The target is acetyl-CoA decarbonylase/synthase complex subunit epsilon 1 from Methanosarcina barkeri.

Target sequence: MVDTTKNTKLFTSYGVSTSRTVSPEMAAKLISKAKRPLLMVGTLTLEPEILDRVVKISKAANIPIAATGSSMASLVDKDVDAKYINAHMLGFYLTDPKWPGLDGNGNYDMVIAIGFKKYYINQVLSAAKNFSNLKTIAIERGYIQNATMSFGNLSKADYYAALDELINAL

Starting minibinder sequence: QNSISEKFKKEMKAQYKVIKKENDEEKMKYFLISFEINFRVALRKGTPEEREEMIKFYKEFLKKIKQ

Modelled complex:
């Protein structure tokens, strides 16, 4: 069992916010309880190790994917519910109660972020942290202070193991 | 709590203060991402008076950042 909760060191601080660390098992539990979860994926999904786990997460919990940047290209043939959206626009729309969502059925109550450069996703989620009650879980290799919940900083091996534990708990 | 405009200005100033000292172009780009998104979200939530104040702040602060 990987410990994902110990290392919250910030090499660059973007404000005073802190994210609550969560275990893979707790993250899976919270994701499973969400009424309208959304899996927001970044360009690191082009890497096979990340792509494989994104697909498994989406299928295991039946979560639609918001594919940002070039990540859509890696998902088109994976039999997952993926739709392209600009990451900055998504960061804006997620906080608007009137946004009809990617599927027209309303906004989301939980966003799970995976596959972004650490400080990029941190900044995309900043407004949700500052001006909304949206729950966000960063299941990234690095600690994301502007998410609601996050893994701590992890080695690459521990990160992949943590994602596998999350998948098995879904 | 306090006005939406005060929270927006406070948060953006606090972030910028740290990032300016680091003098790193990539980190400044990351700050600008949050600046844009926070601005747009705060505008949607602010009163008419707060929106005017935040628009003025945004324009002046962006000019300062770009030198």
């Amino acid at each position: 069992m990987v410990d994902t909760t110990k290392n919250t060191k910030l090499f660059t601080s973007y404000g005073v916010s802190t994210s609550r660390t969560v275990s893979p098992e707790m993250a899976a539990k919270l994701i499973s309880k969400a009424k309208r979860p959304l899996l927001m994926v970044g360009t690191l999904t082009l890497e096979p190790e990340i792509l494989d786990r994104v697909v498994k997460i989406s299928k295991a919990a039946n979560i639609p994917i918001a594919a940002t940047g070039s990540s859509m290209a890696s998902l088109v043939d994976k039999d997952v519910d993926a739709k392209y959206i600009n990451a900055h626009m998504l960061g804006f729309y997620l906080t608007d109660p009137k946004w009809p969502g990617l599927d027209g059925n309303g906004n989301y109550d939980m966003v799970i972020a995976i596959g972004f450069k650490k400080y990029y996703i941190n900044q995309v989620l900043s407004a949700a942290k500052n001006f909304s009650n949206l729950k966000t879980i960063a299941i990234e290799r690095g600690y994301i202070q502007n998410a609601t919940m996050s893994f701590g900083n992890l080695s690459k091996a521990d990160y992949y193991a943590a994602l596998d534990e999350l998948i098995n708990a879904l | 709590q306090n006005s939406i405009s005060e929270k927006f200005k406070k948060e953006m100033k606090a972030q910028y203060k740290v990032i300016k000292k680091e003098n790193d172009e990539e980190k400044m780009k990351y700050f600008l991402i949050s600046f844009e998104i926070n601005f747009r979200v705060a505008l949607r939530k602010g009163t008419p008076e707060e929106r005017e104040e935040m628009i003025k702040f945004y324009k002046e602060f962006l000019k300062k950042i770009k030198q």

Every structure and every effect on binding described here comes from computation, not from an experiment.

## Variant 1

Applied together, E22S, S34N, V41L and K45W are predicted to be highly detrimental to binding. In the starting binder, E22 on helix 1 hydrogen-bonds to target T12. On helix 2, S34 bonds to target Q123, V41 sits among target F92, T95, A127 and F131, and K45 lies against target F131. Larger side chains may crowd that patch, but the variant cannot be placed reliably, so the cause stays open.

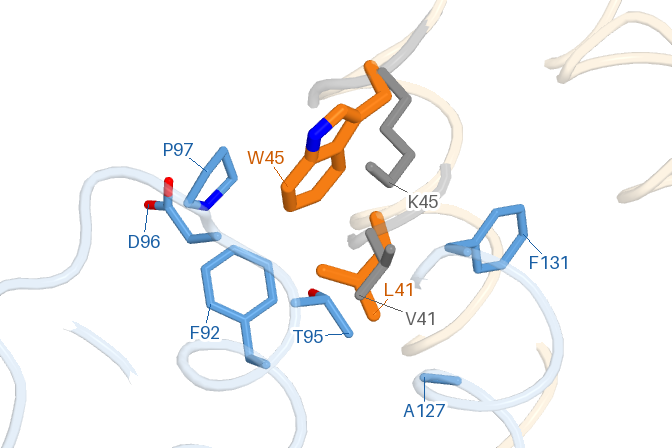
V41L and K45W near target F92, T95, A127 and F131, with old side chains gray, new ones orange and target residues blue. The close-ups each come from a single predicted structure, whose polar contacts are dashed; only those that persist from model to model count as bonds in the text.

## Variant 2

Relative to the baseline, Y30I makes a better predicted binder. On helix 2, the tyrosine touches target Y14, Y119 and Y120, and its backbone bonds to target Q123. Isoleucine rests against target Y119, Y120 and Q123, while binder F8 gains target F131 and binder K10 gains target V16. A compact hydrophobic group may fit this aromatic surface more easily than another ring. Y30I is carried forward.

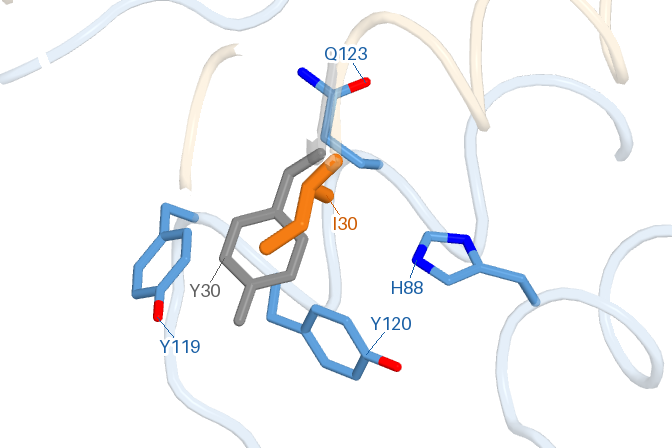
Y30I near target Y119, Y120 and Q123, with the old binder laid onto the new pose.

## Variant 3

Carrying E11V, Q15E, V18A and I30V, the modelled complex appears slightly more stable than the baseline. Binder V11 keeps target N130 but gives up V16 and S17. Binder E15 retains only the bond to target S126, and A18 largely withdraws from target S13. Binder V30 keeps all the isoleucine's partners. The contacts do not explain the gain, and all four changes enter the baseline without individual credit.

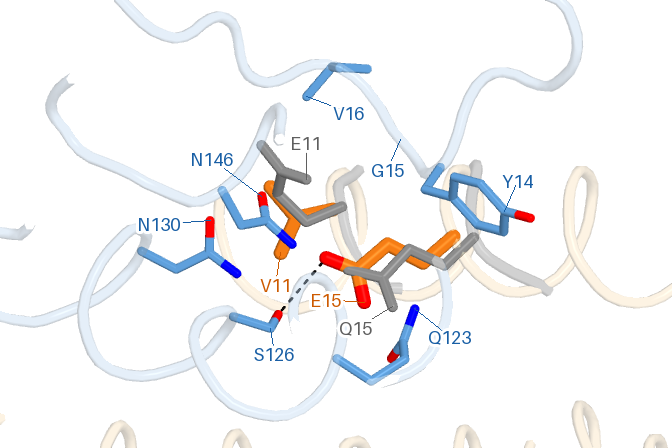
Q15E and E11V near target Y14, V16, Q123, S126 and N130.

## Variant 4

Under I19T, predicted binding is preserved. This helix 1 position trades contact with target Y14 for target Y119, and binder N38 loses its bond to target N130. Swapping one aromatic neighbor for another may be an even exchange. The baseline keeps I19.

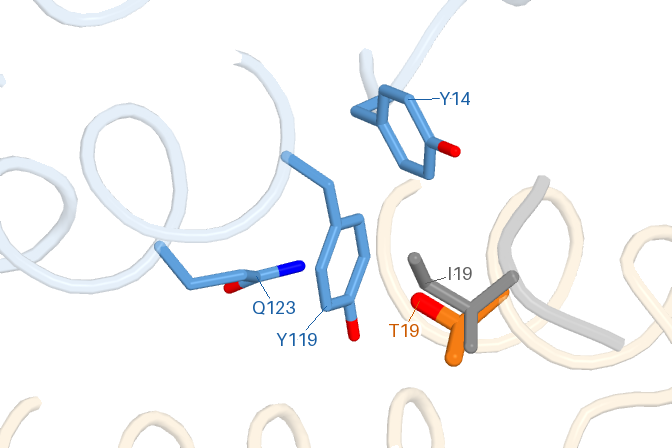
I19T near target Y14, Y119 and Q123.

## Variant 5

The expected effect of V41A on affinity is slightly detrimental. The binder's valine touches target F92, T95 and A127, whereas alanine touches T95 and F131. Removing two methyl groups probably leaves this largely hydrophobic patch less well filled, despite a new salt bridge between binder R44 and target D96. V41 stays.

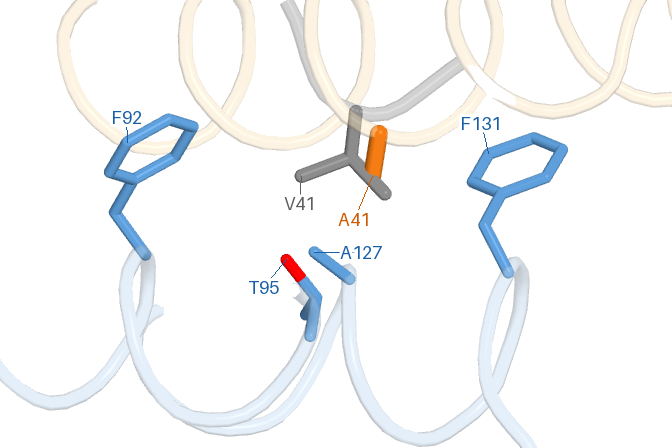
V41A near target F92, T95, A127 and F131.

## Variant 6

Set against the baseline, the R40L variant is indistinguishable in computed binding. Both side chains reach from helix 2 to lie on target F92, suggesting that the ring needs only a hydrocarbon neighbor and that the charge adds little. The change is not kept.

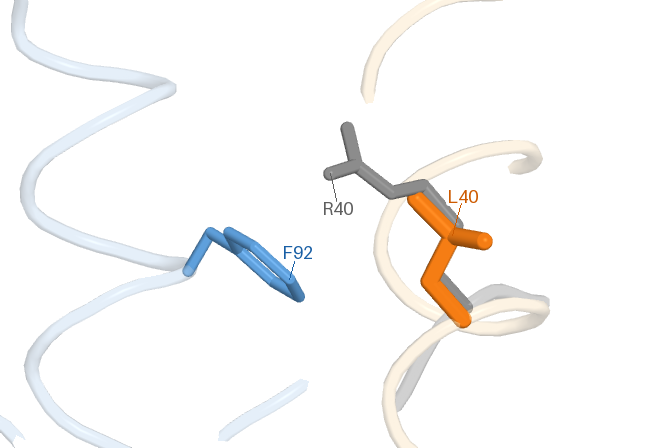
R40L beside target F92.

## Variant 7

Together, F8M, E15Q, I33H and I37L are predicted to harm binding severely. Binder M8 and Q15 keep target F131 and S126, respectively. At binder position 33, packing against target H88 gives way to a backbone hydrogen bond. Binder L37 reaches beyond target H88 and F92 to G91, V124 and A127. These extra contacts could reflect crowding rather than a better fit, though no change is isolated. The baseline stands.

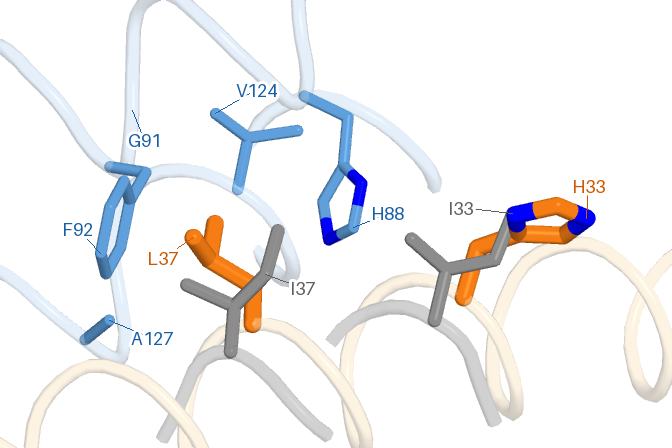
I37L and I33H near target H88, G91, F92, V124 and A127.

## Variant 8

I33S yields a binder predicted to be equivalent to the baseline. Serine still touches target H88, although binder I37 loses its own contact there. A large hydrophobic side chain seems unnecessary at this helix 2 position. I33 remains.

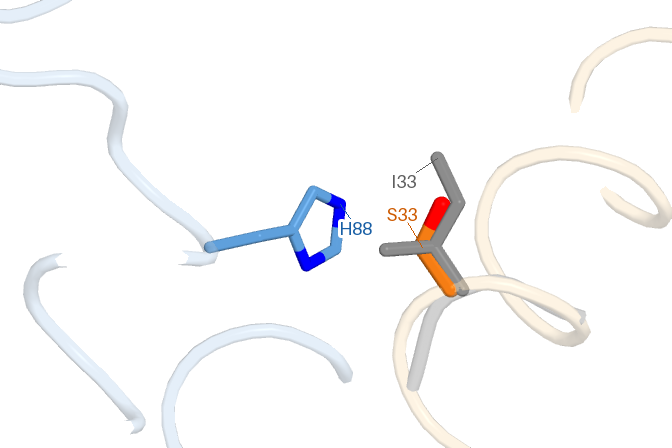
I33S beside target H88.

## Variant 9

With I19T, K27Y, R40M and K66Y, the modelled complex appears far less stable. Binder T19 only grazes target Y14, Y27 keeps target Y119 and adds a backbone hydrogen bond to it, and M40 stays on target F92. Binder position 66, on helix 3, has no lasting target contact with either residue. I19T alone is neutral, which points to the other changes or their combination, but the contacts offer no clear cause. None is kept.

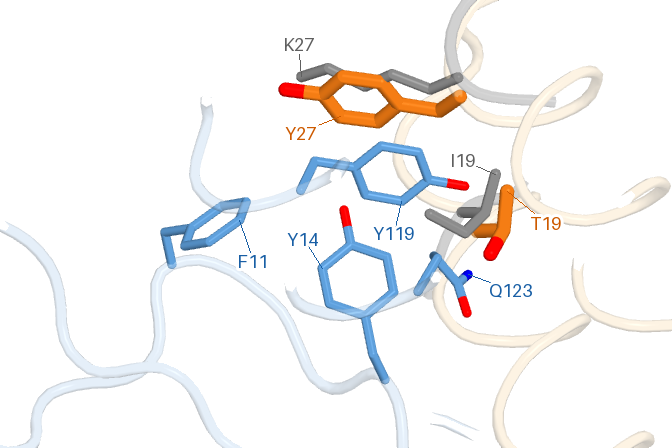
K27Y and I19T near target F11, Y14, Y119 and Q123.

## Variant 10

Computed binding is maintained under A18L. From helix 1, leucine settles against the target loop of S13, Y14 and G15, which alanine hardly reaches. Meanwhile binder V11 loses target N130 and binder E15 loses its bond to target S126, so gains and losses may cancel. A18 stays.

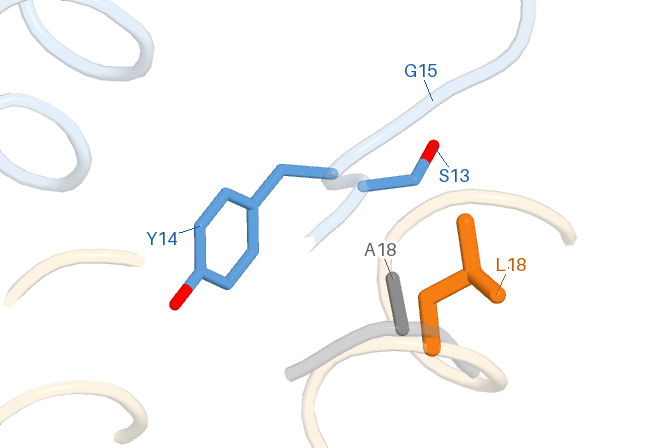
A18L near target S13, Y14 and G15.

## Variant 11

The predicted effect of A18K, V30Y, R40M and Y58F on affinity is strongly detrimental. Binder K18 engages target S13, M40 keeps target F92, and position 58 on helix 3 remains without steady contact. Binder Y30 touches target Y119 and Y120 but loses the valine's packing against Q123. The returning ring is a plausible culprit given variant 2, although it is not isolated here. The baseline is unchanged.

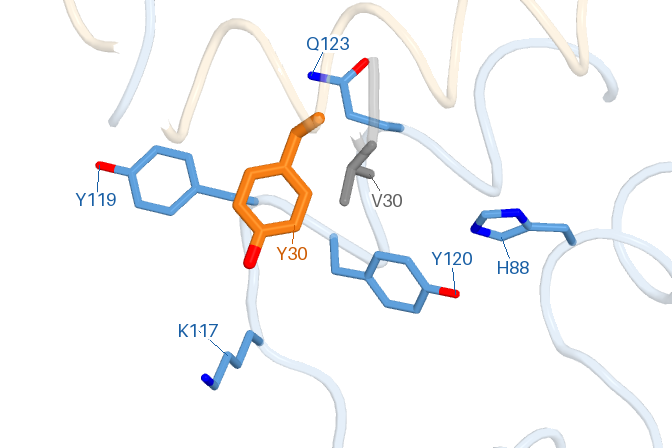
V30Y near target H88, Y119, Y120 and Q123.

## Variant 12

Compared with the baseline, the R44N variant shows about the same predicted binding. Arginine, late in helix 2, hydrogen-bonds to target T95 and lies against D96, while the shorter asparagine merely brushes target F92. The lost bonds apparently contribute little, perhaps because water competes for them. R44 is retained.

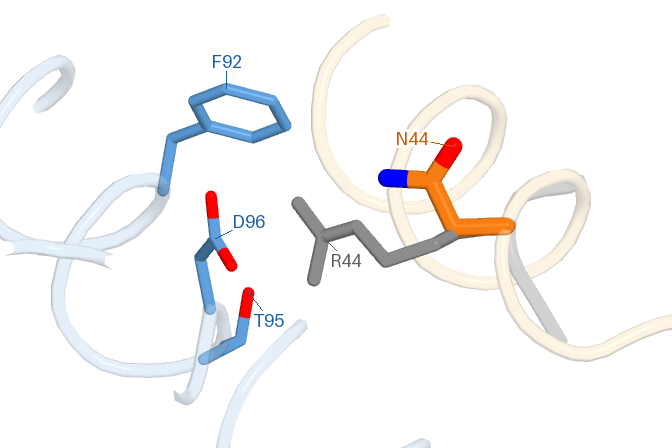
R44N near target F92, T95 and D96.

## Variant 13

Applied to this binder, E22A, I37V, R40L and V41A are predicted to be neutral. Binder A22 nearly leaves target T12, and V37 loses target H88 but, like L40, keeps target F92. Binder A41 again touches target T95 and F131. The slight cost of V41A alone does not show, possibly offset by new contacts such as binder R44 on target F92. Nothing is carried forward.

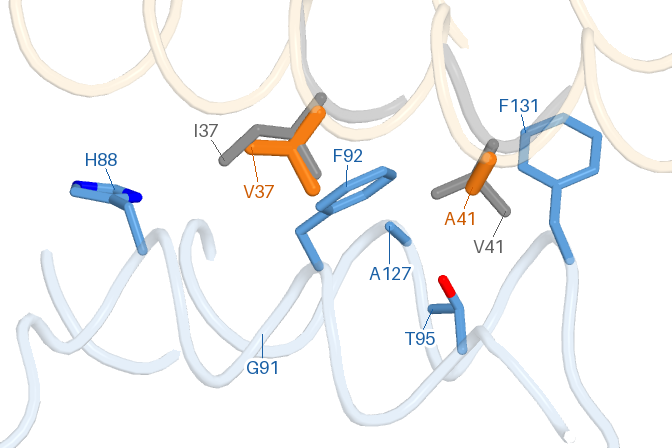
V41A and I37V near target H88, F92, T95, A127 and F131.

## Variant 14

E15Q, I19T, I37V and R40L give a binder expected to match the baseline. Binder position 15 switches its hydrogen bonding from target S126 to Q123 and N130, and binder T19 leaves target Y14 to bond with Q123. Binder V37 and L40 both rest on target F92. The polar network seems able to rearrange without net benefit, and the baseline stands.

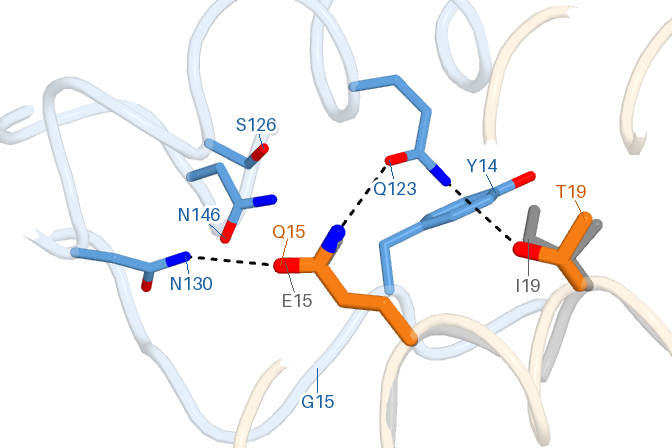
E15Q and I19T near target Y14, Q123, S126 and N130.

## Variant 15

Carrying K27N, the modelled complex appears as stable as the baseline. Lysine and asparagine both lean on target Y119 from early in helix 2, so neither length nor charge seems essential to that contact. K27 stays.

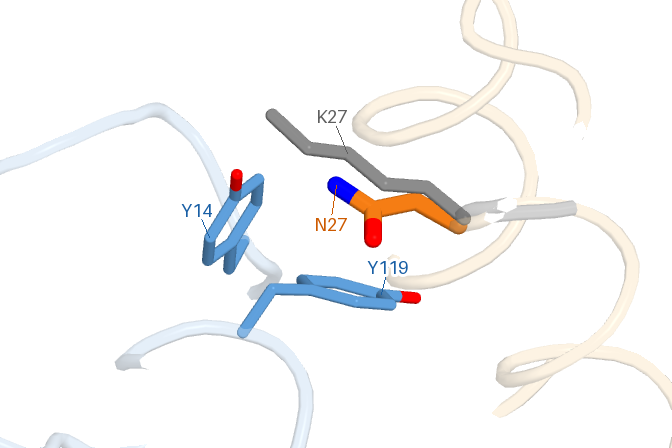
K27N near target Y14 and Y119.

## Variant 16

Under V11Y, predicted binding is essentially unchanged. The tyrosine keeps target N130, adds S126 and hydrogen-bonds to N146. However, binder K7 loses target F131 and binder E22 loses its packing on target T12, so the ring may simply redistribute contacts. V11 remains.

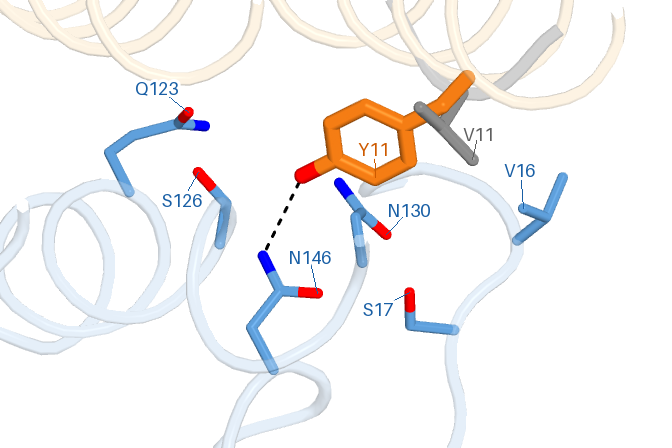
V11Y near target S126, N130 and N146.

## Variant 17

The expected effect of E15N on affinity is beneficial. Glutamate bonds only to target S126, whereas asparagine lies against target Y14 and bonds to Q123. Binder K10 regains target V16, and binder N38 trades its bond to target N130 for one to the A127 backbone. A neutral amide touching both the target's loop and its helix may suit this site better than a carboxylate, which is costly to shield from water. E15N joins the baseline.

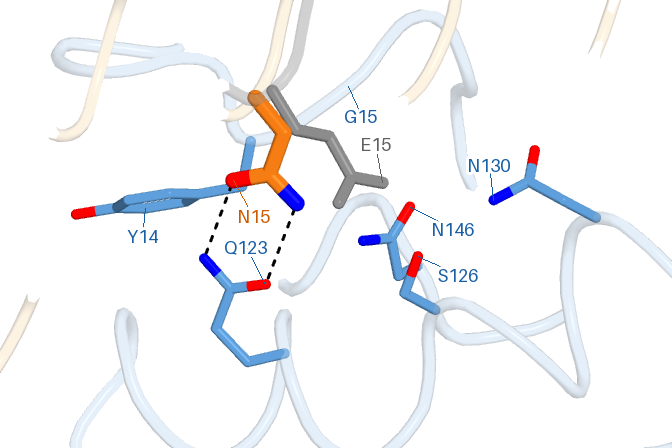
E15N near target Y14, Q123 and S126.

## Variant 18

Set against the new baseline, the N15Q variant is indistinguishable in computed binding. Glutamine still rests on target Y14, bonding to its backbone and to S126 instead of Q123. Either amide seems suitable when it packs there; in variant 14, glutamine lacks that contact and the combination gains nothing. N15 is kept.

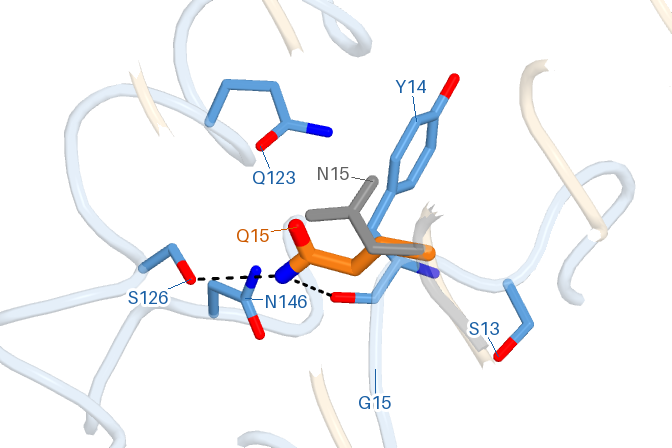
N15Q near target Y14, Q123 and S126.

## The resulting design

The best design is variant 17, predicted to bind far better than the start. Its net changes are E11V, Q15N, V18A and Y30V.

Final sequence: QNSISEKFKKVMKANYKAIKKENDEEKMKVFLISFEINFRVALRKGTPEEREEMIKFYKEFLKKIKQ

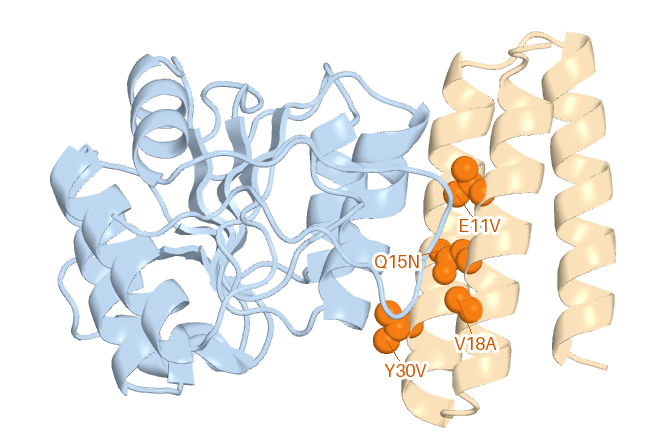
The whole final complex, with the target pale blue, the binder pale orange and side chains that differ from the start as orange spheres.

## What the predictions favor

The clearest predicted gains come at two binder positions. Position 30 favors a compact, branched hydrophobic residue, isoleucine or valine, against target Y119, Y120 and Q123. Position 15 favors a neutral amide that rests on target Y14 and bonds to Q123 or S126.

Helix 2 carries much of the remaining interface. Binder I37 and V41 cover the patch around target F92, with valine slightly preferred to alanine at 41. Binder S34 and N38 supply hydrogen bonds to target Q123 and S126, while binder I4, K7, F8, A42 and K45 surround target F131 from two helices. These bonds and the F131 cluster are not probed by single changes.

Binder positions 11, 18, 19, 27, 33, 40 and 44 each tolerate a substitution without predicted gain, even when it adds contacts. The predictions argue against tyrosine at 30. More tentatively, since the evidence comes only from combined changes, they discourage leucine at 37 or 41 and aromatic rings at 27, 33 or 45.